Designing an antibody Fv against clostridial BamE

The binder covers a surface of short helices and loops on the outer membrane protein assembly factor BamE from Clostridia, where charged side chains flank a hydrophobic patch. Every structure and change in binding described here comes from a computational model, with nothing measured.

Target sequence: MKEFVWKHKKLTVIGFAILFFFSRNIIIHTFSTEKWEKYPENRVDMVDDLLEKNELLGMTKQEVFLLLGQPTENAYFKTENNMVYYLGPERGLIRIDSEWLVLEIQENRVSKVDICRD

Starting Fv: VH: EVQLVESGGDLVKPGGSLKLSCAASGFDFDDYQMSWVRQTPDKRLEWVATIGQGGIDKYYPDTVKGRFTISRDNAKNTLYLQMSSLKSEDTAMYYCTRNLKLGSISLYVMEYWGQGTSVTVSS VL: NIMMTQSPSSLAVSAGEKVTMNCKSSQSLSLDDDGNYFLAWYQQKPGQSPKLLIYWASTRQSGVPDRFTGSGSGTDFTLTISSVQTEDLAVYYCHQFLFESPRTFGGGTKLEIK

Folding the sequences together gives this model.
């Protein structure tokens, strides 16, 4: 009886830890406009989900603006014909540079989507 | 009750610098985009700056870009406007605003306004 | 920049009268045919800060009396006060919040009560 109870407690704790890890991982990596707006430094964690769920190529500037908000001011990669969004510190062990979402615009539509490091 | 109280307005000479503050209370400050809007002596309203909830996304019209810096301290519930290279045309009453989101993160109007703080730039 | 032109610059009416004031933008304040217009109205009473009255051209902010009505489309917008009260003495500003552009305000319409 006590060994069975100990075995079940161990398995239950391990099961909760696995569920907690997966639940937290899903939340962190799921795109939402609320998180995108409130926590720009964490956009690196959700940008892959953004790109998977949204076909940015061919969107108008207006559609992008409504989805992602105003482009980042004074952005390193800004040119006359693009929209640039700060994504946060680069992913990886040593985070010296930043990552950026760079959308090239031709005739009011996204013509190219890149993730760049500065 | 939502309250926005601006301070730091003063008389300064052209080329000078000034830092305005806006103390916020009565709401969760870090959930709201904030702006500065100024009213010139002829009573015209001019948008000056907007800052996102996290304090990273900042936007300015060309008239102040490079001279003004909006910032916020969410731990102190305070919005700031650092002004430099001040000109006589910067003379105005400066209001801080809490913005109302209109269904998209890009669409805001100024829902709540403080009482304003007066800045005069004169020789 | 989108220019916002208000008319008249001032007017005076008796309490209880209907007031109409106009706002015109230099370009359309709609993205398409969806009927959403990126226009707001603000009221500034003497000695006070501006107060949001209307957004989306016709939606009243909470607490704004029914006598205030916003209307219009495209580039031409109207604020109407159906029965002016003495406390409506103010300057009224239109404001465009179309994305991409710097936010701009009209020059104001001053309403006086005779």
């Amino acid at each position: 009886m006590k060994e069975f109870v100990w075995k079940h407690k161990k398995l239950t704790v391990i099961g909760f830890a696995i569920l907690f890890f997966f639940s937290r991982n899903i939340i962190i990596h799921t795109f939402s406009t609320e998180k995108w707006e409130k926590y720009p430094e964490n956009r690196v964690d959700m940008v892959d989900d953004l790109l998977e769920k949204n076909e940015l190529l061919g969107m108008t500037k207006q559609e992008v603006f409504l989805l992602l908000g105003q482009p980042t001011e004074n952005a390193y990669f800004k040119t006359e014909n693009n929209m640039v969004y700060y994504l946060g510190p680069e992913r990886g062990l040593i985070r010296i540079d930043s990552e950026w979402l760079v959308l090239e615009i031709q005739e009011n539509r996204v013509s190219k989507v890149d993730i760049c490091r500065d | 009750e939502v309250q926005l109280v601006e301070s730091g307005g003063d008389l300064v000479k052209p080329g000078g610098s000034l830092k305005l503050s806006c103390a916020a209370s009565g709401f969760d400050f870090d959930d709201y985009q904030m702006s500065w809007v100024r009213q010139t002596p002829d009573k015209r309203l001019e948008w000056v700056a907007t800052i996102g909830q996290g304090g990273i996304d900042k936007y300015y019209p060309d008239t102040v870009k490079g001279r003004f810096t909006i910032s916020r301290d969410n731990a102190k519930n305070t919005l700031y406007l650092q002004m430099s290279s001040l000109k006589s045309e910067d003379t105005a009453m400066y209001y801080c605003t809490r913005n109302l989101k209109l269904g998209s993160i890009s669409l805001y109007v100024m829902e709540y306004w403080g009482q304003g703080t007066s800045v005069t730039v004169s020789s | 920049n989108i220019m916002m032109t208000q008319s008249p610059s001032s007017l005076a009416v008796s309490a209880g009268e209907k007031v109409t004031m106009n706002c015109k933008s230099s370009q359309s304040l709609s993205l398409d045919d969806d009927g959403n217009y990126f226009l707001a109205w603000y009221q500034q009473k003497p000695g006070q800060s501006p107060k949001l009255l209307i957004y989306w051209a016709s939606t009243r902010q909470s607490g704004v009396p029914d006598r205030f009505t916003g209307s219009g489309s495209g580039t031409d917008f109207t604020l109407t006060i159906s029965s002016v009260q003495t406390e409506d003495l103010a300057v009224y500003y239109c404001h465009q919040f179309l994305f991409e552009s710097p936010r701009t305000f009209g020059g104001g319409t001053k309403l006086e009560i005779k």

H: and L: mark the binder's heavy and light chains, and target residues have no prefix. Numbering is sequential along each chain. Initially, the heavy chain pairs charges with E37, K38, R43 and E73 and lays CDR-H3 over F65 and L66, while the light chain touches Q62 and F65. Each trial mutates the best design so far, the incumbent.

1. What does H:G52A + H:Q53R + H:I105F + L:R103T do? It is predicted to be neutral, so the starting design stays. In CDR-H2, H:R53 trades a hydrogen bond to E37 for salt bridges with E34 and E37. H:F105 covers T33, E37, L68 and G69 as isoleucine did, and the other two new residues make no lasting contact. The added charge pairs bring this combination no net gain.

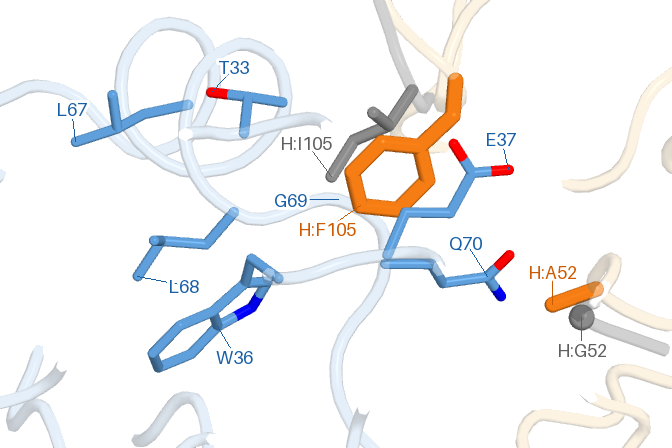
H:I105F and H:G52A near T33, E37, L68 and G69, with old side chains gray, new ones orange and target residues blue. Dashes in these pictures mark polar contacts in a single prediction; some don't hold up in repeat predictions, and the text doesn't count them.

2. How does H:D57N + H:I105Y fare? Predicted binding is essentially unchanged, and neither mutation is kept. Uncharged H:N57 gives up the R43 salt bridge and rests on P40, while H:Y105 moves to L66. New hydrogen bonds from H:S106 to E37 and the L66 backbone may offset the losses.

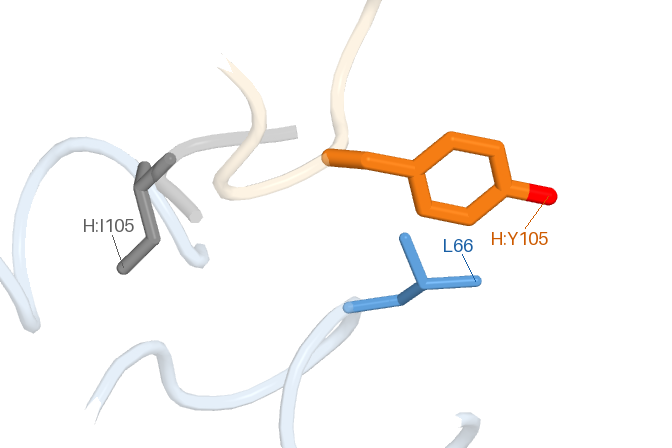
H:I105Y beside L66, with the old binder overlaid on the new pose.

3. What about H:Q53Y + H:G54Y + H:D57I + H:S106Y? The calculation strongly disfavors it and finds no reliable pose. The replaced side chains bonded to E37, R43 and the F65 backbone, so lost polar contacts and crowding by tyrosines are both plausible causes.

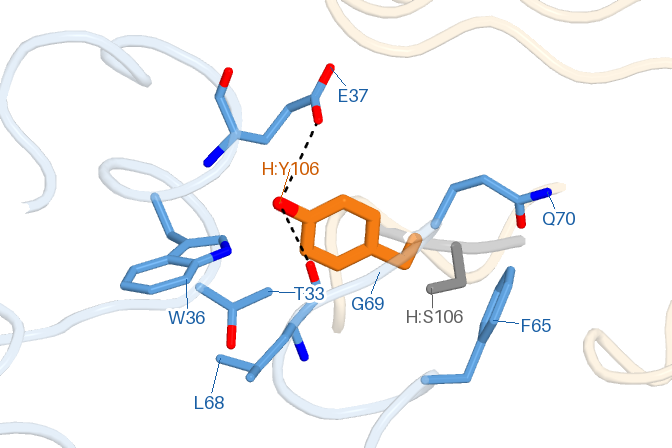
H:S106Y among T33, E37, F65 and Q70.

4. What follows from H:Q53R + H:I56Y + H:I105F? Predicted binding is greatly reduced, and the binder's placement becomes uncertain. The first and last mutations were tolerated in trial 1, so suspicion falls on H:I56Y, though it is not isolated. Its ring may not fit where isoleucine met P40, E41 and Y86.

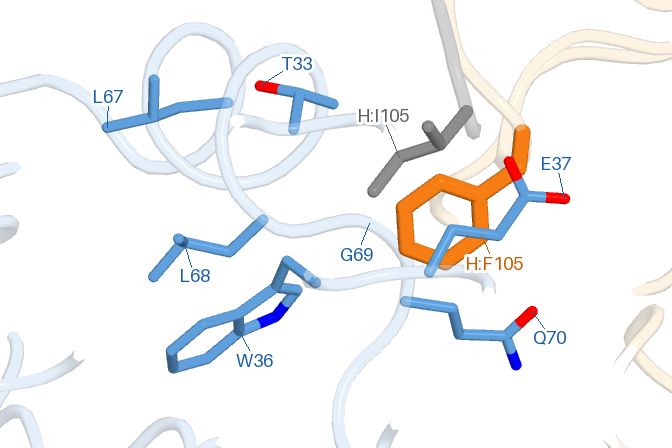
H:I105F near T33, E37, L68 and G69.

5. How does H:D30Y + H:D57M + H:S104V + L:N36K compare? It is strongly favored by the calculation and becomes the incumbent. H:Y30 in CDR-H1 lies against K38, and H:M57 exchanges the R43 salt bridge for packing against P40, T72 and Y86. H:V104 leaves L66 for T33 and E34, while L:K36 in CDR-L1 gains a backbone hydrogen bond to Q62. The whole pose shifts, so no single mutation earns the credit.

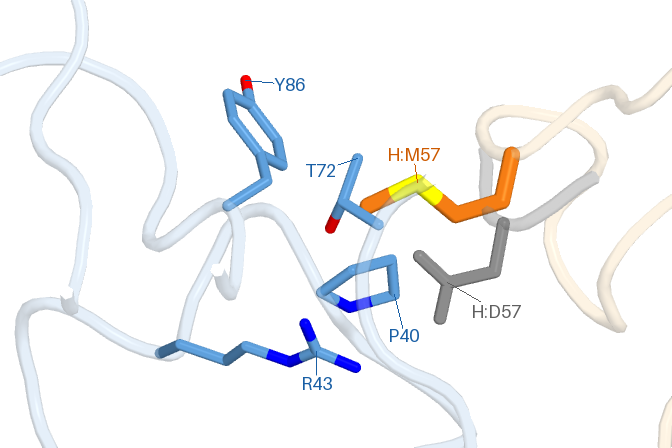
H:D57M with P40, R43, T72 and Y86.

6. What happens with H:Y30T + H:Y59F + H:S106A + L:L31F? The set is predicted to be highly deleterious. Alanine removes the hydroxyl that bonded to E37, threonine offers K38 less surface, and phenylalanine may crowd leucine's place beside K61 and Q62. Without a dependable structure, these explanations remain guesses.

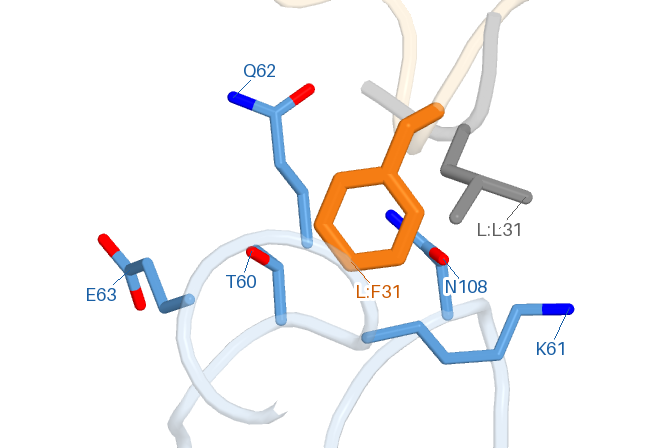
L:L31F near K61, Q62 and N108, overlaid on the earlier design's pose.

7. And H:V104H + L:E100Y? Predicted binding is sharply reduced, with no trustworthy pose. Tyrosine cannot reproduce the salt bridge from L:E100 in CDR-L3 to K61, and histidine may be too large for valine's spot against T33 and E34.

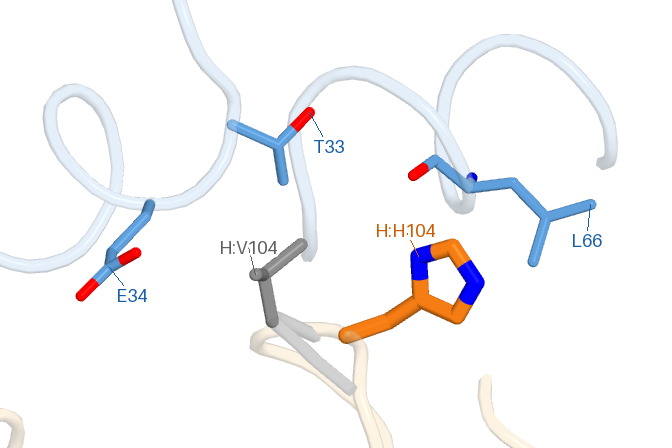
H:V104H with T33, E34 and L66.

8. Where does H:Q53I + L:K36V + L:W56F lead? It is heavily disfavored by the calculation, which cannot place the binder confidently. H:Q53 leaned on K38, L:K36 bonded to Q62 through its backbone, and L:W56 had no stable contact. Branched side chains might disturb the loops, but the contacts do not settle the cause.

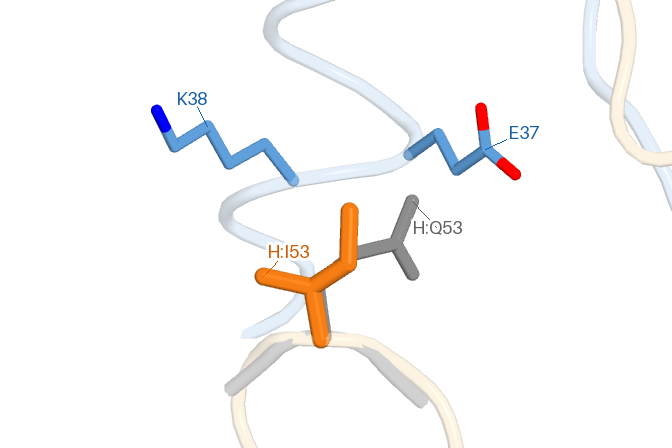
H:Q53I beside E37 and K38.

9. What is the effect of H:Y108L + L:D32R + L:F99L + L:E100D? Predicted binding drops steeply, and the pose is unresolved. Leucines replace the rings of H:Y108, which met Q70 and E73, and L:F99, which spanned F65, Q70, P71 and M83. That probably costs packing, while the other mutations may disrupt bonds to T60, N108 and K61.

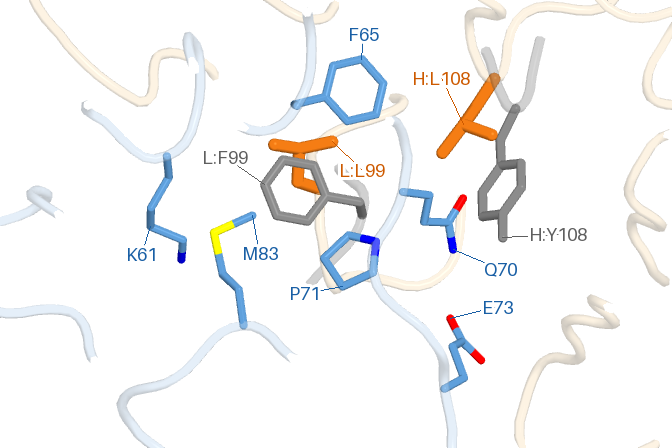
L:F99L and H:Y108L with F65, Q70, P71, E73 and M83.

10. How about L:L31G + L:D32E + L:F38P + L:F99L? This is predicted to be severely deleterious and yields no convincing complex. Both phenylalanines lay against F65, and L:L31 against K61 and Q62. Besides removing hydrophobic surface, glycine and proline could reshape CDR-L1.

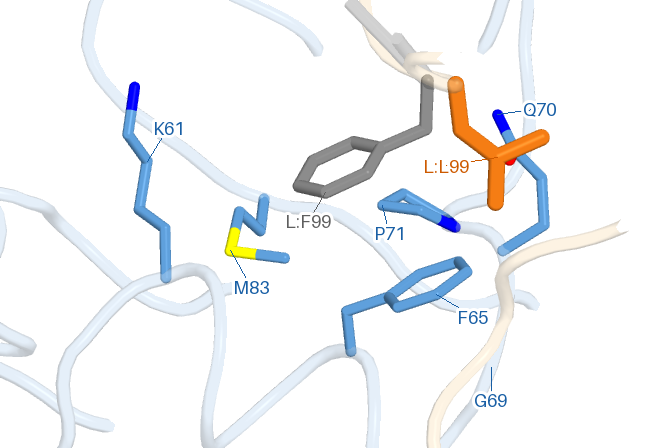
L:F99L near F65, Q70, P71 and M83, overlaid on the earlier design's pose.

11. What does H:I105Y + L:L31N bring? Predicted binding is much reduced. In a shifted pose, H:Y105 keeps L66 but loses T33 and F65, and H:V104 leaves T33 and E34. L:N31 only grazes Q62 and L66, without leucine's packing or backbone bond to N108. The more polar pair seems poorly suited to the incumbent's pose, although H:I105Y was tolerated in trial 2.

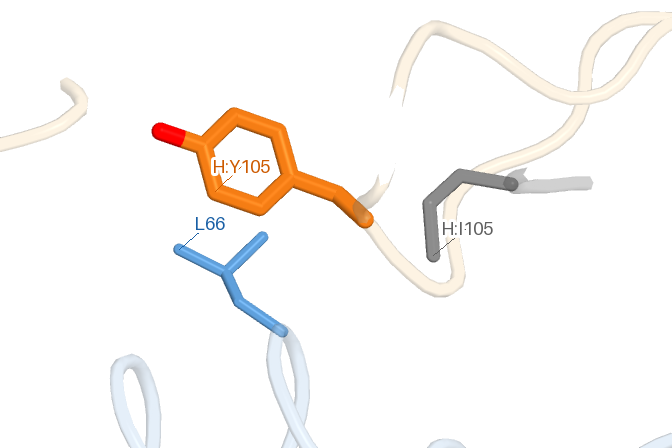
H:I105Y beside L66, with the old binder superposed on the new pose.

12. What comes of H:M57D + H:V104S? These reversions are predicted to be beneficial and are kept. H:D57 trades methionine's packing for the R43 salt bridge, plausibly the better match, while H:S104 holds T33 and E34 as valine did. Only H:D30Y + L:N36K now separates the incumbent from the start, so that pair suffices for the gain so far.

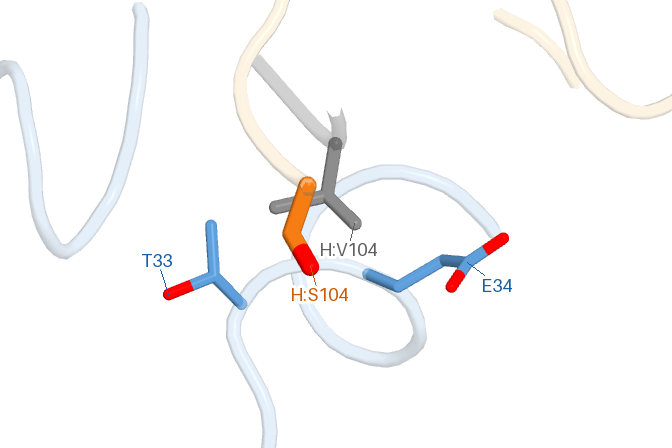
H:V104S against T33 and E34.

13. How does H:Y30S + L:D32E turn out? The calculation strongly disfavors it. Serine hardly reaches K38, where tyrosine packed. L:E32 loses aspartate's hydrogen bonds to T60 and N108, and L:F38 comes off F65, suggesting a loosened CDR-L1.

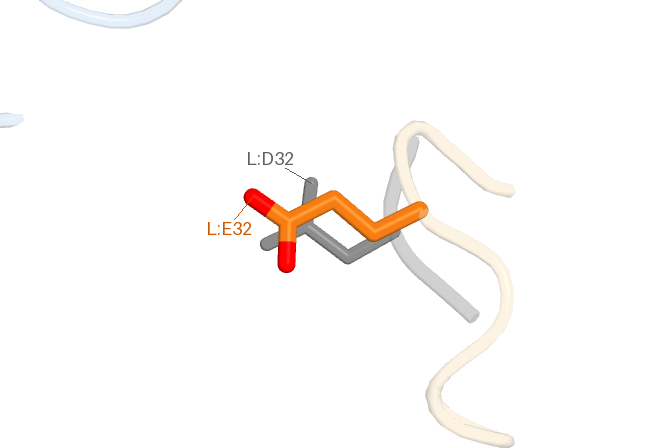
L:D32E, with the old binder overlaid on the new pose and no target residue close enough to draw.

14. What of H:I56A + H:D57S + L:D34L + L:E100Q? Predicted binding is greatly reduced, and no pose is secure. The set removes the charges paired with R43 and K61, a hydrogen-bonding partner of Q62, and bulk against P40 and E41. Any of these losses could contribute.

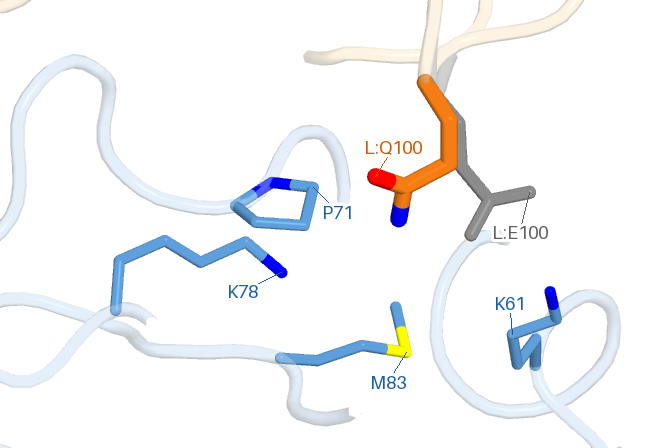
L:E100Q near K61, P71, K78 and M83, overlaid on the earlier design's pose.

15. What results from H:Q33K + L:L31T? It is predicted to be deleterious. H:K33 turns a glancing contact with E37 into a salt bridge, and L:T31 adds a backbone hydrogen bond to Q62. However, L:D34 loses its bond to Q62 and L:F99 leaves M83, which may outweigh those additions.

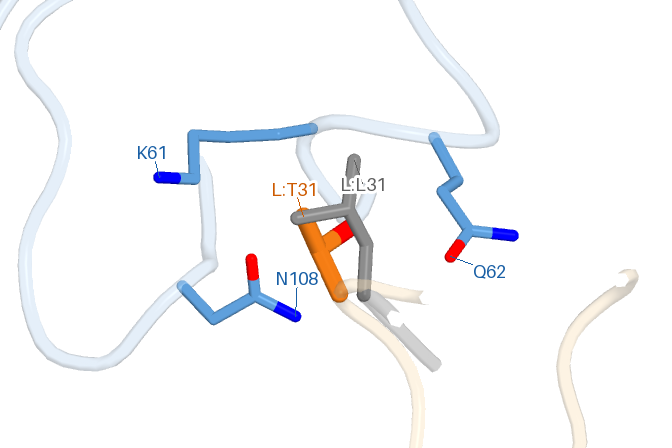
L:L31T with K61, Q62 and N108.

16. How does H:Y30S + H:Y108E + L:D32E fare? Predicted binding is improved, and all three are kept. H:S30 hydrogen-bonds to K38, and L:E32 to T60 and Q62, despite the like charge of nearby E63. Only H:Y108E distinguishes this from trial 13, so it makes the difference in this background. Yet glutamate merely brushes Q70, where tyrosine packed, so its contacts do not explain the gain. Removing the ring may let the other loops settle.

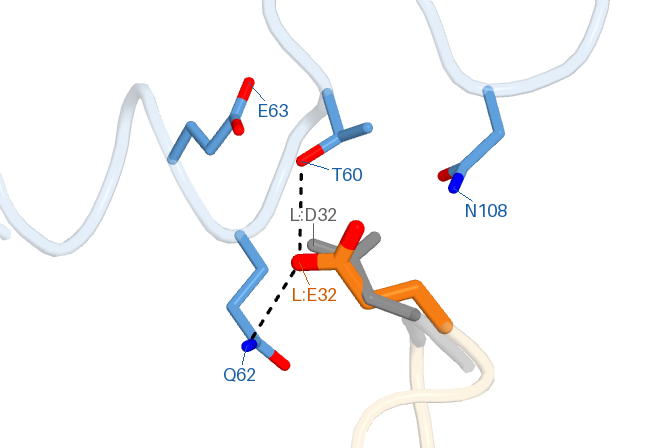
L:D32E with T60, Q62, E63 and N108.

The best design carries H:D30S + H:Y108E + L:D32E + L:N36K relative to the start. Its predicted binding is greatly improved, and its interface is modelled with confidence.

Final Fv: VH: EVQLVESGGDLVKPGGSLKLSCAASGFDFSDYQMSWVRQTPDKRLEWVATIGQGGIDKYYPDTVKGRFTISRDNAKNTLYLQMSSLKSEDTAMYYCTRNLKLGSISLEVMEYWGQGTSVTVSS VL: NIMMTQSPSSLAVSAGEKVTMNCKSSQSLSLEDDGKYFLAWYQQKPGQSPKLLIYWASTRQSGVPDRFTGSGSGTDFTLTISSVQTEDLAVYYCHQFLFESPRTFGGGTKLEIK

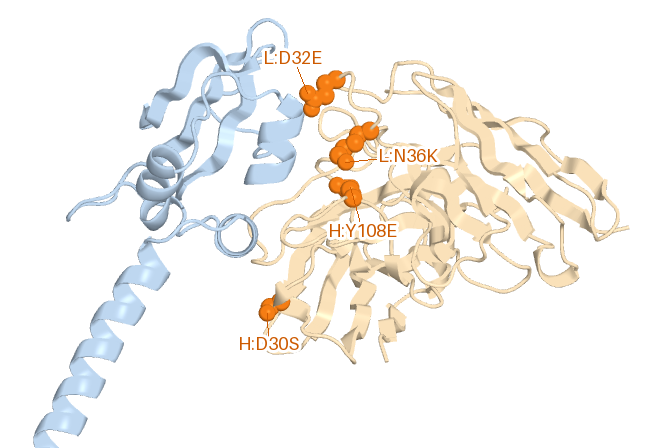
The final complex, with the target pale blue, the binder pale orange and side chains that differ from the start as orange spheres.

The predictions favor a binder that meets this target's charges with complementary ones: acids at H:31, H:57 and L:100 for K38, R43 and K61, and lysines at H:65 and H:101 for E73 and E34. Between them, they favor aliphatic side chains at H:56, H:105 and H:107 against P40, L66 and F65, and aromatic rings at L:38 and L:99 around F65. Polar H:S30, H:Q53 and H:S106 serve K38 and E37, while L:L31, L:E32, L:D34 and L:K36 surround Q62. Most of these preferences are inferred from grouped mutations, and H:S30 with L:E32 is favored only alongside H:E108.

The predictions disfavor combinations that put tyrosines into the tip of CDR-H2, strip the light chain's contacting rings, replace L:L31 or neutralize L:E100. Extra salt bridges to E37 bring no predicted gain in the combinations tried, so a new contact is best judged by what happens across the whole interface.